Student: What are the two sequences?

Tutor: The target is an adenylate kinase from Nitrososphaeria: MTKRVIIVGIPGVGKSTVIADVHDQLSERGIDTKMAEFGKIMFDQAKLMSINNRDQLRKLSIEQQKTLQEMTANMINSFGNDVVLIDTHLLISTDNGFYPGMPIKLLNIINPTHLILITATAQEIQSRRENDNSRQRDLFSIDRIERDLRLSESMISTSSIITGCPFYIIQNSTNQIQGATNAICKIILGK

The starting design is a 63-residue helical minibinder: MTNKEKIEEIERLASELMKKSKPGDEDFSLAYFFFNSAESFKDDPSIDIEEVIELLKEKLAEK

Backbone model:
Amino acid sequence: MTKRVIIVGIPGVGKSTVIADVHDQLSERGIDTKMAEFGKIMFDQAKLMSINNRDQLRKLSIEQQKTLQEMTANMINSFGNDVVLIDTHLLISTDNGFYPGMPIKLLNIINPTHLILITATAQEIQSRRENDNSRQRDLFSIDRIERDLRLSESMISTSSIITGCPFYIIQNSTNQIQGATNAICKIILGK
Amino acid sequence: MTNKEKIEEIERLASELMKKSKPGDEDFSLAYFFFNSAESFKDDPSIDIEEVIELLKEKLAEK
Repeated sequence: MTKRVIIVGIPGVGKSTVIADVHDQLSERGIDTKMAEFGKIMFDQAKLMSINNRDQLRKLSIEQQKTLQEMTANMINSFGNDVVLIDTHLLISTDNGFYPGMPIKLLNIINPTHLILITATAQEIQSRRENDNSRQRDLFSIDRIERDLRLSESMISTSSIITGCPFYIIQNSTNQIQGATNAICKIILGK
Repeated sequence: MTNKEKIEEIERLASELMKKSKPGDEDFSLAYFFFNSAESFKDDPSIDIEEVIELLKEKLAEK
């Protein structure tokens, strides 16, 4: 029985590192674990349809994009590994608004077994964004980060209601990267 | 601009285009596609990242 684990977090929580560490720990235990990056799989499908140049990308219809998203969700649901770690967005934050990264139809097609939100304090996120990115256009507002954190919690709990699967909120502390990894592995293994 | 910076620019422009569009609009769907796919562009020589940036800028200018 495949465990399909959606892992999300706003930029600066260390999601990519935690997912890689979870993958490595589960693999070291002999658990057949696959990383599934939604955006990468979707783009790979677009390339198979020859939608990879300016002319075709400019003409990409609403129906084609819906088809690509559904094909991607179906592919993710079809993986027969012991664990599938799904890297995606539940929340896309803009300057004045938000967009759900994973509409209800796609969530239902994926049929996740676990929903995991990785968080950190707003101060940790701000510090990590500052260290990883020296771009002057980045927003370092603690208030903005706290708002995004609250909305990400709302989005994951709504996704839990829609899918009927449990959700978990895991804080990734600056000096405890292994702590978040270990907690997530315990969740996946049922411990 | 580095490829990392160009990818981040695509994500920024796509987010702005989604903001200036409505769900169900063609531009919203296109921006959604680029936002989710941008990270994959850095490792794919079949994609001209500069052309994606130009396309998003053209769409934003129409708003």

Student: Where do they meet?

Tutor: The binder's second helix lies across target residues including Met42, Phe43, Leu57 and Ile92. Its first helix reaches the loops around target Asp95 and Arg135, and its third faces target Arg54 and Arg58. All structures and binding outcomes here are computed, not measured. Each variant edits the best binder so far, the parent sequence, and is compared with it.

Student: What happens with glutamine in place of Phe35 and aspartate in place of Glu51?

Tutor: The variant ranks about the same, so the parent sequence stays. In the second helix, Phe35 rests against target His89 and Ile92, whereas glutamine finds no lasting partner. Asp51 still meets target Arg54. New contacts elsewhere, including a hydrogen bond from binder Ser37 to the backbone of target Gly39, may offset the lost ring.

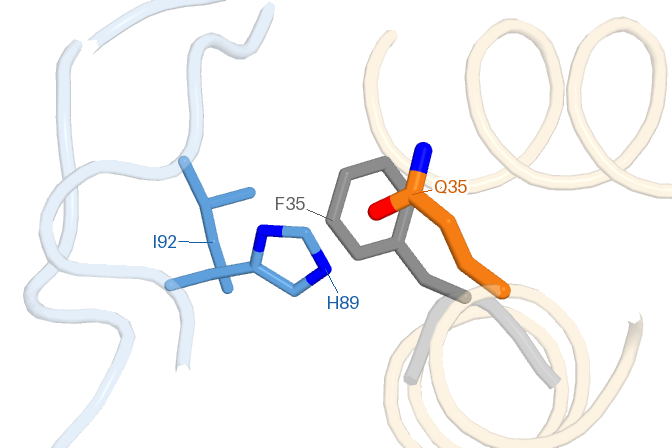
Glutamine in place of Phe35 near target His89 and Ile92, with the old side chain gray, the new one orange and target residues blue. Each close-up shows one of several predicted models, with close polar atoms joined by dashes; some don't hold up in repeat predictions, and the text doesn't count them.

Student: And proline in place of Tyr32?

Tutor: Predicted binding is essentially unchanged, and tyrosine stays. It touches target Gln69, Ile92 and Gly101 and hydrogen-bonds to the Gly101 backbone, while proline keeps only Ile92. Proline also tends to disrupt helices, so the contacts don't explain this tolerance.

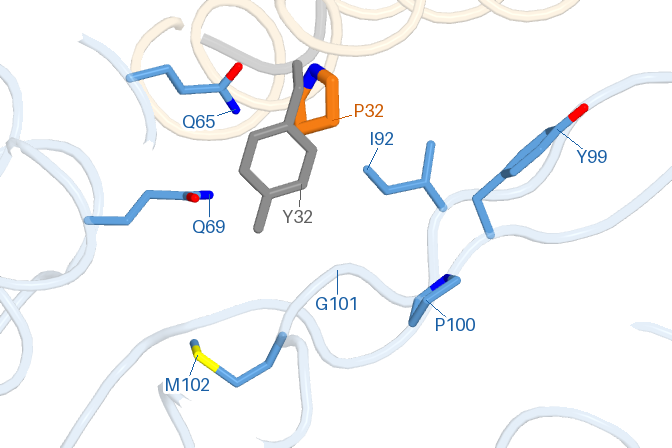
Proline in place of Tyr32, with target Gln69, Ile92 and Gly101.

Student: Asparagine in place of Phe28?

Tutor: It ranks level with the parent sequence and is not kept. The ring's contact with target Tyr99 becomes a hydrogen bond to the same residue, perhaps an even trade, although binder Pro23, Ser29 and Tyr32 also give up contacts.

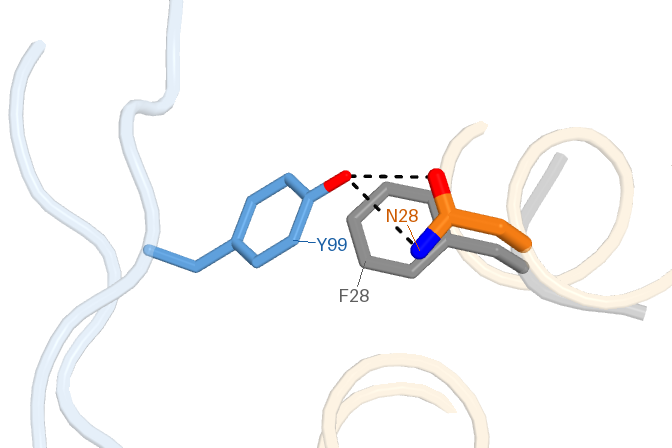
Asparagine in place of Phe28, beside target Tyr99.

Student: What about threonine in place of Glu16 with aspartate in place of Glu26?

Tutor: The pair ranks about the same, and neither carries forward. Threonine removes a negative charge near target Asp95 but makes no stable contact itself. Asp26 leans on target Ile62 as the glutamate does. The apparent repulsion at position 16 seems to cost little.

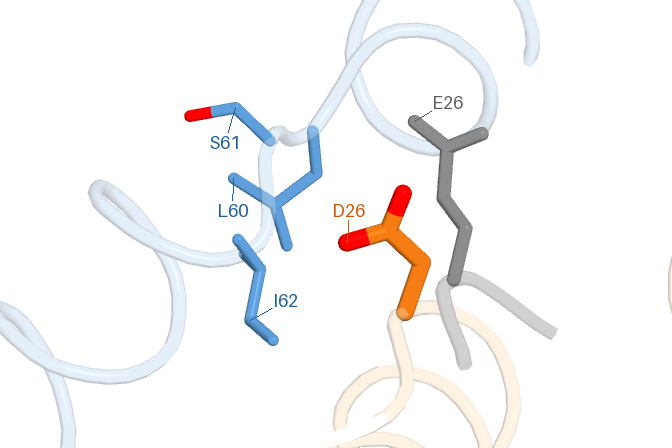
Aspartate in place of Glu26, with target Leu60, Ser61 and Ile62.

Student: Tyrosine in place of Glu16?

Tutor: This is an equally good predicted binder, so the parent sequence stands. The ring lies against target Asp95, replacing the like-charge pairing. With threonine also tolerated, this first-helix position appears undemanding.

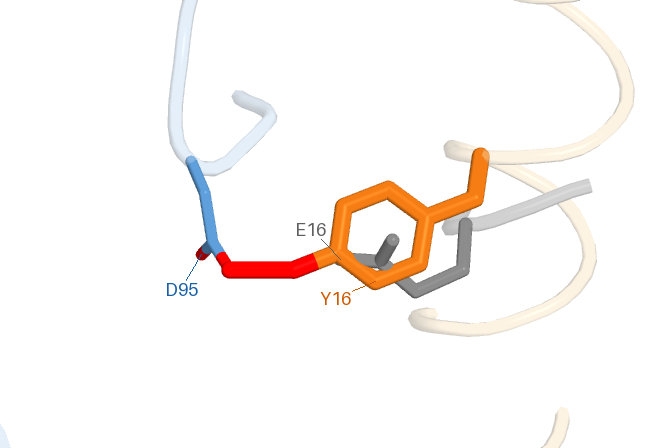
Tyrosine in place of Glu16, next to target Asp95.

Student: Leucine in place of Ser29?

Tutor: It ranks better and becomes the parent sequence. Ser29, early in the second helix, touches target Gln65 and hydrogen-bonds to it through the backbone. Leucine loses that bond but spans target Ile62, Gln65 and Lys66. Even polar residues have carbon-rich stems, and covering those along with the isoleucine probably provides the gain.

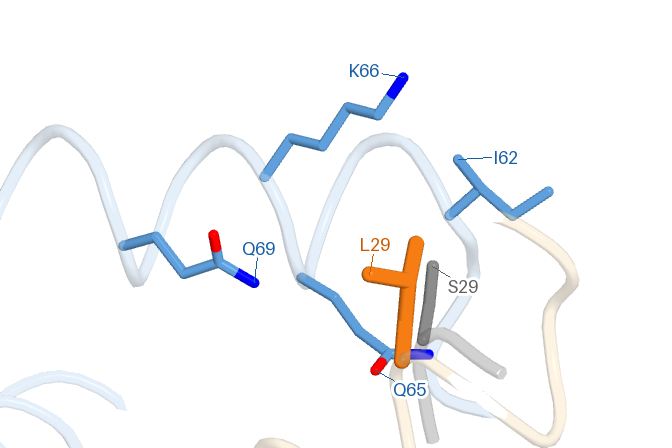
Leucine in place of Ser29, among target Ile62, Gln65, Lys66 and Gln69.

Student: Asparagine in place of Ser37, together with aspartate in place of Ser40?

Tutor: That variant is predicted to bind far worse and is dropped. In the parent sequence, Ser37 meets target Phe43 and Ser40 meets target Lys40. The variant has no reliable placement, so its contacts can't be read. Larger polar groups may crowd this close approach, but neither edit can be singled out.

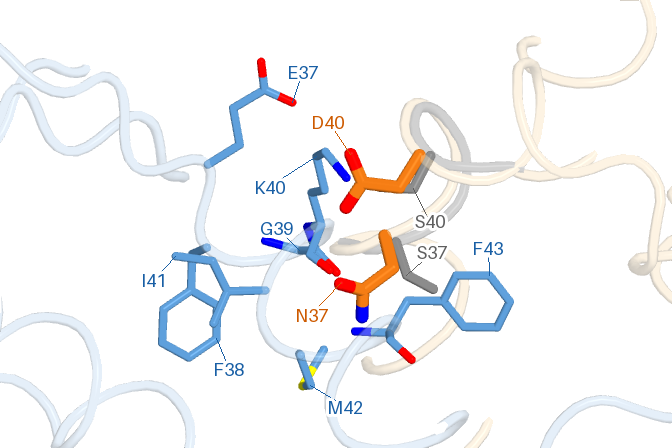
Asparagine in place of Ser37 and aspartate in place of Ser40, overlaid on the parent sequence's pose near target Gly39, Lys40 and Phe43.

Student: Phenylalanine in place of Leu29 and glutamine in place of Glu58?

Tutor: This ranks worse, so both are discarded. Leu29 fits along target Ile62, Gln65 and Lys66, and Glu58, in the third helix, forms salt bridges with target Arg54 and Arg58. The variant's position on the target is uncertain. A rigid ring might fit badly, the missing charge might matter, or both.

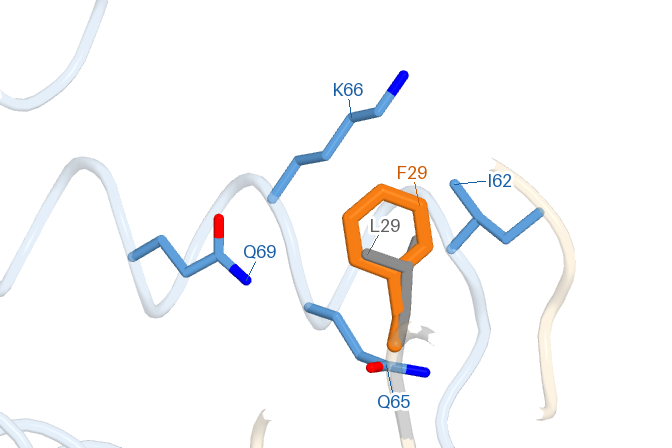
Phenylalanine in place of Leu29, with target Ile62, Gln65, Lys66 and Gln69.

Student: Tryptophan in place of Tyr32?

Tutor: It is a far better predicted binder and the new parent sequence. Tryptophan retains the contacts with target Gln69 and Gly101, including the backbone hydrogen bond. It leaves Ile92 and reaches target Phe38, Met42, Pro103 and Leu106. The larger ring seems to fill a hydrophobic pocket that tyrosine leaves unused, which could be why swapping tyrosine for proline costs so little.

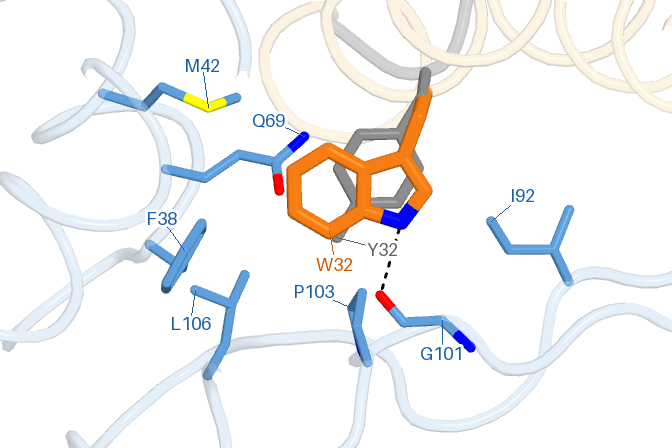
Tryptophan in place of Tyr32, among target Phe38, Met42, Gly101, Pro103 and Leu106.

Student: Glutamine in place of Trp32?

Tutor: Glutamine ranks worse, and tryptophan stays. It hydrogen-bonds to the backbone of target Pro100 but gives up the pocket. New polar links elsewhere, such as binder Lys19 to target Asp95, apparently cannot replace the buried ring.

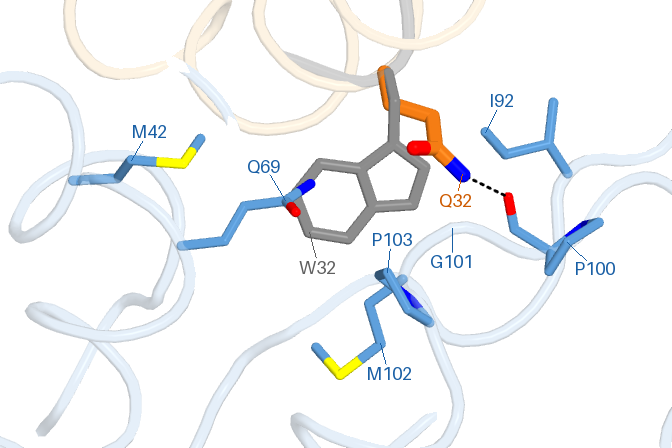
Glutamine in place of Trp32, with target Met42, Pro100, Gly101 and Pro103.

Student: Glycine in place of Ser40?

Tutor: The variant is predicted to bind far worse and is set aside. Serine sits against target Lys40, which glycine only grazes, and binder Met18 loses target Tyr99. Those changes look small for such a drop. Glycine's flexibility may also loosen the second helix.

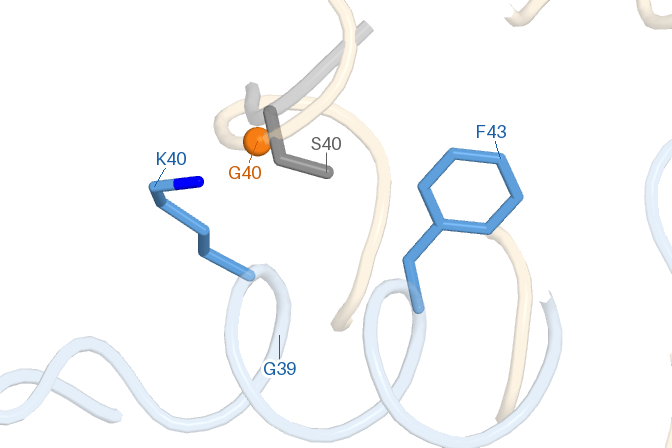
Glycine in place of Ser40, near target Gly39, Lys40 and Phe43.

Student: Asparagine in place of Asp44?

Tutor: It ranks far worse, so aspartate remains. This binder residue, in the loop after the second helix, forms a salt bridge with target Lys47, despite lying near the target's own Asp44. Asparagine loses the bridge and settles against target Phe43, while binder Met18, Phe33 and Leu55 shed contacts. Since the two side chains are similarly shaped, charge is the likely cause.

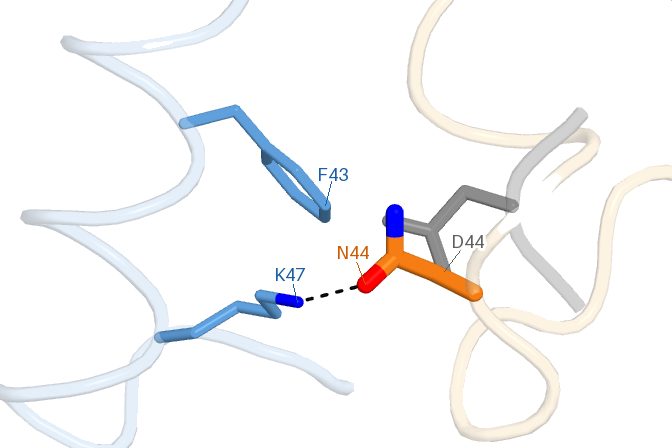
Asparagine in place of Asp44, with target Phe43 and Lys47.

Student: Histidine in place of Phe35 and glycine in place of Ser37?

Tutor: Together they make a far poorer predicted binder, and neither is kept. Histidine holds on to target Ile92 but loses His89. Ser37 only brushes target Gly39, Met42 and Phe43, and glycine brushes just Gly39 and Phe43. The earlier tolerance of glutamine at 35 casts suspicion on a mid-helix glycine, but the parent sequence differs and neither edit is isolated.

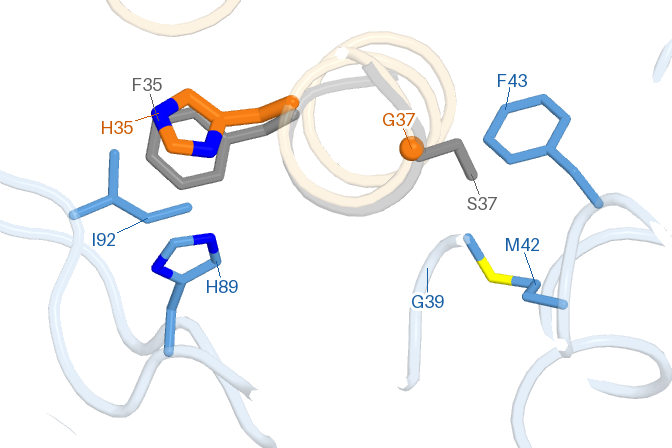
Histidine in place of Phe35 and glycine in place of Ser37, with target Gly39, Phe43, His89 and Ile92.

Student: Glutamate in place of Lys19 and threonine in place of Ser37?

Tutor: This variant is predicted to bind better, and both edits enter the parent sequence. Lys19, in the first helix, simply touches target Thr94. Glutamate hydrogen-bonds to Thr94 and Asn96, including the Asn96 backbone, which suits a loop offering hydrogen-bond donors. Threonine's extra methyl group firms up contact with target Gly39 and Phe43. Either or both could be responsible.

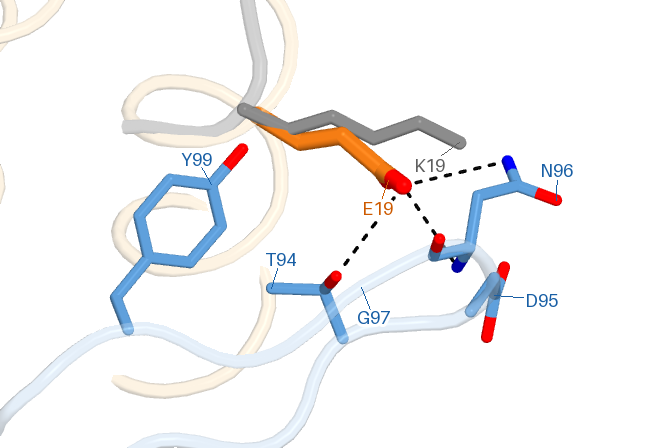
Glutamate in place of Lys19, beside target Thr94, Asp95, Asn96 and Gly97.

Student: Glutamine in place of Glu26?

Tutor: The ranking hardly moves, and glutamate stays. Glutamine trades contact with target Ile62 for hydrogen bonds to the backbones of target Arg58 and Leu60, and its own backbone bonds to target Gln65. Such bonds may merely replace ones made with water.

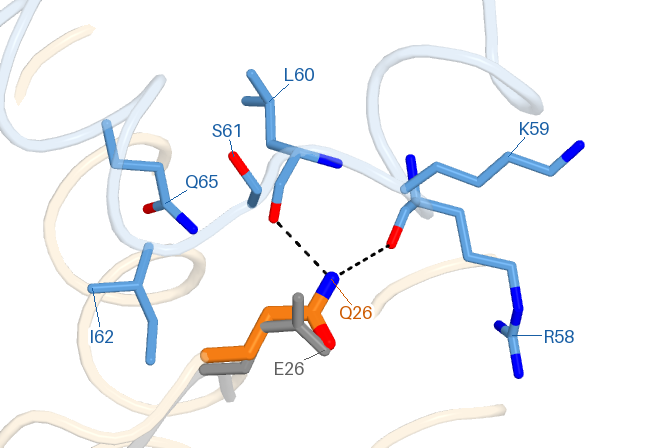
Glutamine in place of Glu26, with target Arg58, Leu60, Ile62 and Gln65.

Student: Alanine in place of Ser40?

Tutor: It is predicted to bind about as well, leaving the parent sequence unchanged. Alanine keeps target Lys40 and also touches Phe43. The serine hydroxyl therefore seems dispensable, and the trouble with glycine probably comes from having no side chain to fill the space or steady the helix.

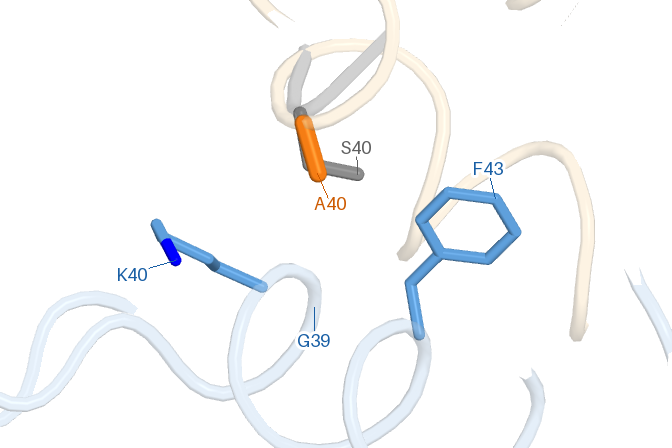
Alanine in place of Ser40, near target Gly39, Lys40 and Phe43.

Student: Histidine in place of Leu30?

Tutor: Histidine ranks worse and is not adopted. Both residues touch target Leu60 and bond to target Gln65 through their backbone. Histidine adds hydrogen bonds to the backbones of target Leu57 and Leu60, while binder Thr37 loses target Gly39. A polar ring probably suits this leucine-lined patch less well, even with the added bonds.

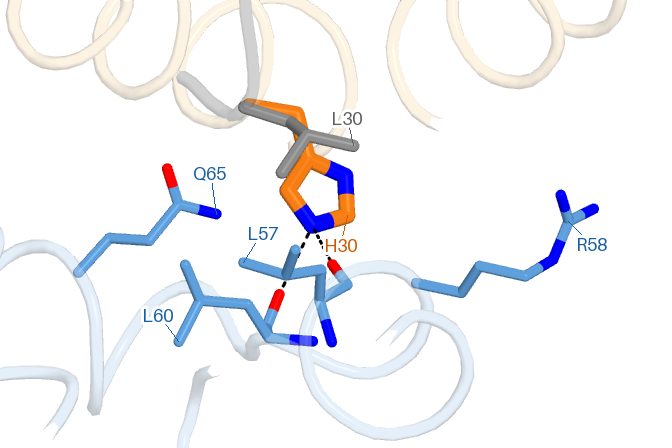
Histidine in place of Leu30, with target Leu57, Arg58, Leu60 and Gln65.

Student: Which design is best overall?

Tutor: The one carrying Glu19, Leu29, Trp32 and Thr37: MTNKEKIEEIERLASELMEKSKPGDEDFLLAWFFFNTAESFKDDPSIDIEEVIELLKEKLAEK

It ranks far better than the start, and its interface is predicted with confidence.

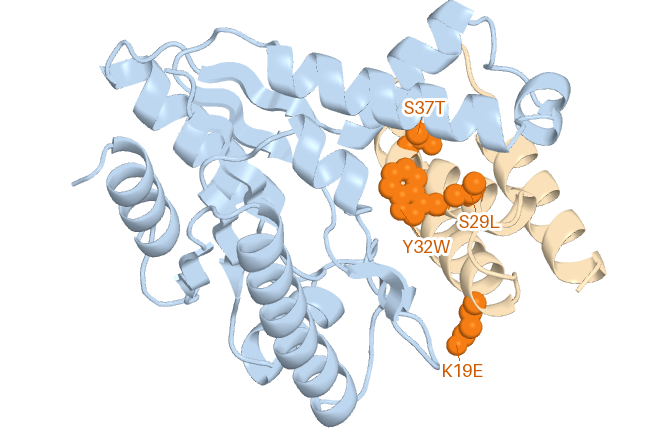
The final complex, with the target pale blue, the binder pale orange and side chains that differ from the start as orange spheres.

Student: So what does this target want from a binder?

Tutor: The predictions favor a hydrophobic face on the second helix: tryptophan at 32 for the pocket by target Phe38, Met42 and Pro103, leucine at 29 against target Ile62, and leucine at 30 against target Leu60. Binder Phe33 and Phe34 extend that face over target Leu57, though no variant edits them. Small side chains suit the close approach to the target's Gly39 to Phe43 stretch: serine or alanine at 40, and serine or threonine at 37.

Around that face, they favor aspartate at 44 opposite target Lys47. Glutamate at 19, bonding to the target's Thr94 to Asn96 loop, and glutamate at 58, facing the target's arginines, also look useful, although the evidence comes from paired edits. Positions 16, 26 and 28 tolerate the replacements tried.

They argue against glycine at 40, asparagine at 44, and trading Leu30 or Trp32 for polar side chains, even ones that make new hydrogen bonds. With less certainty, they also discourage glycine at 37 and larger polar residues at 37 and 40.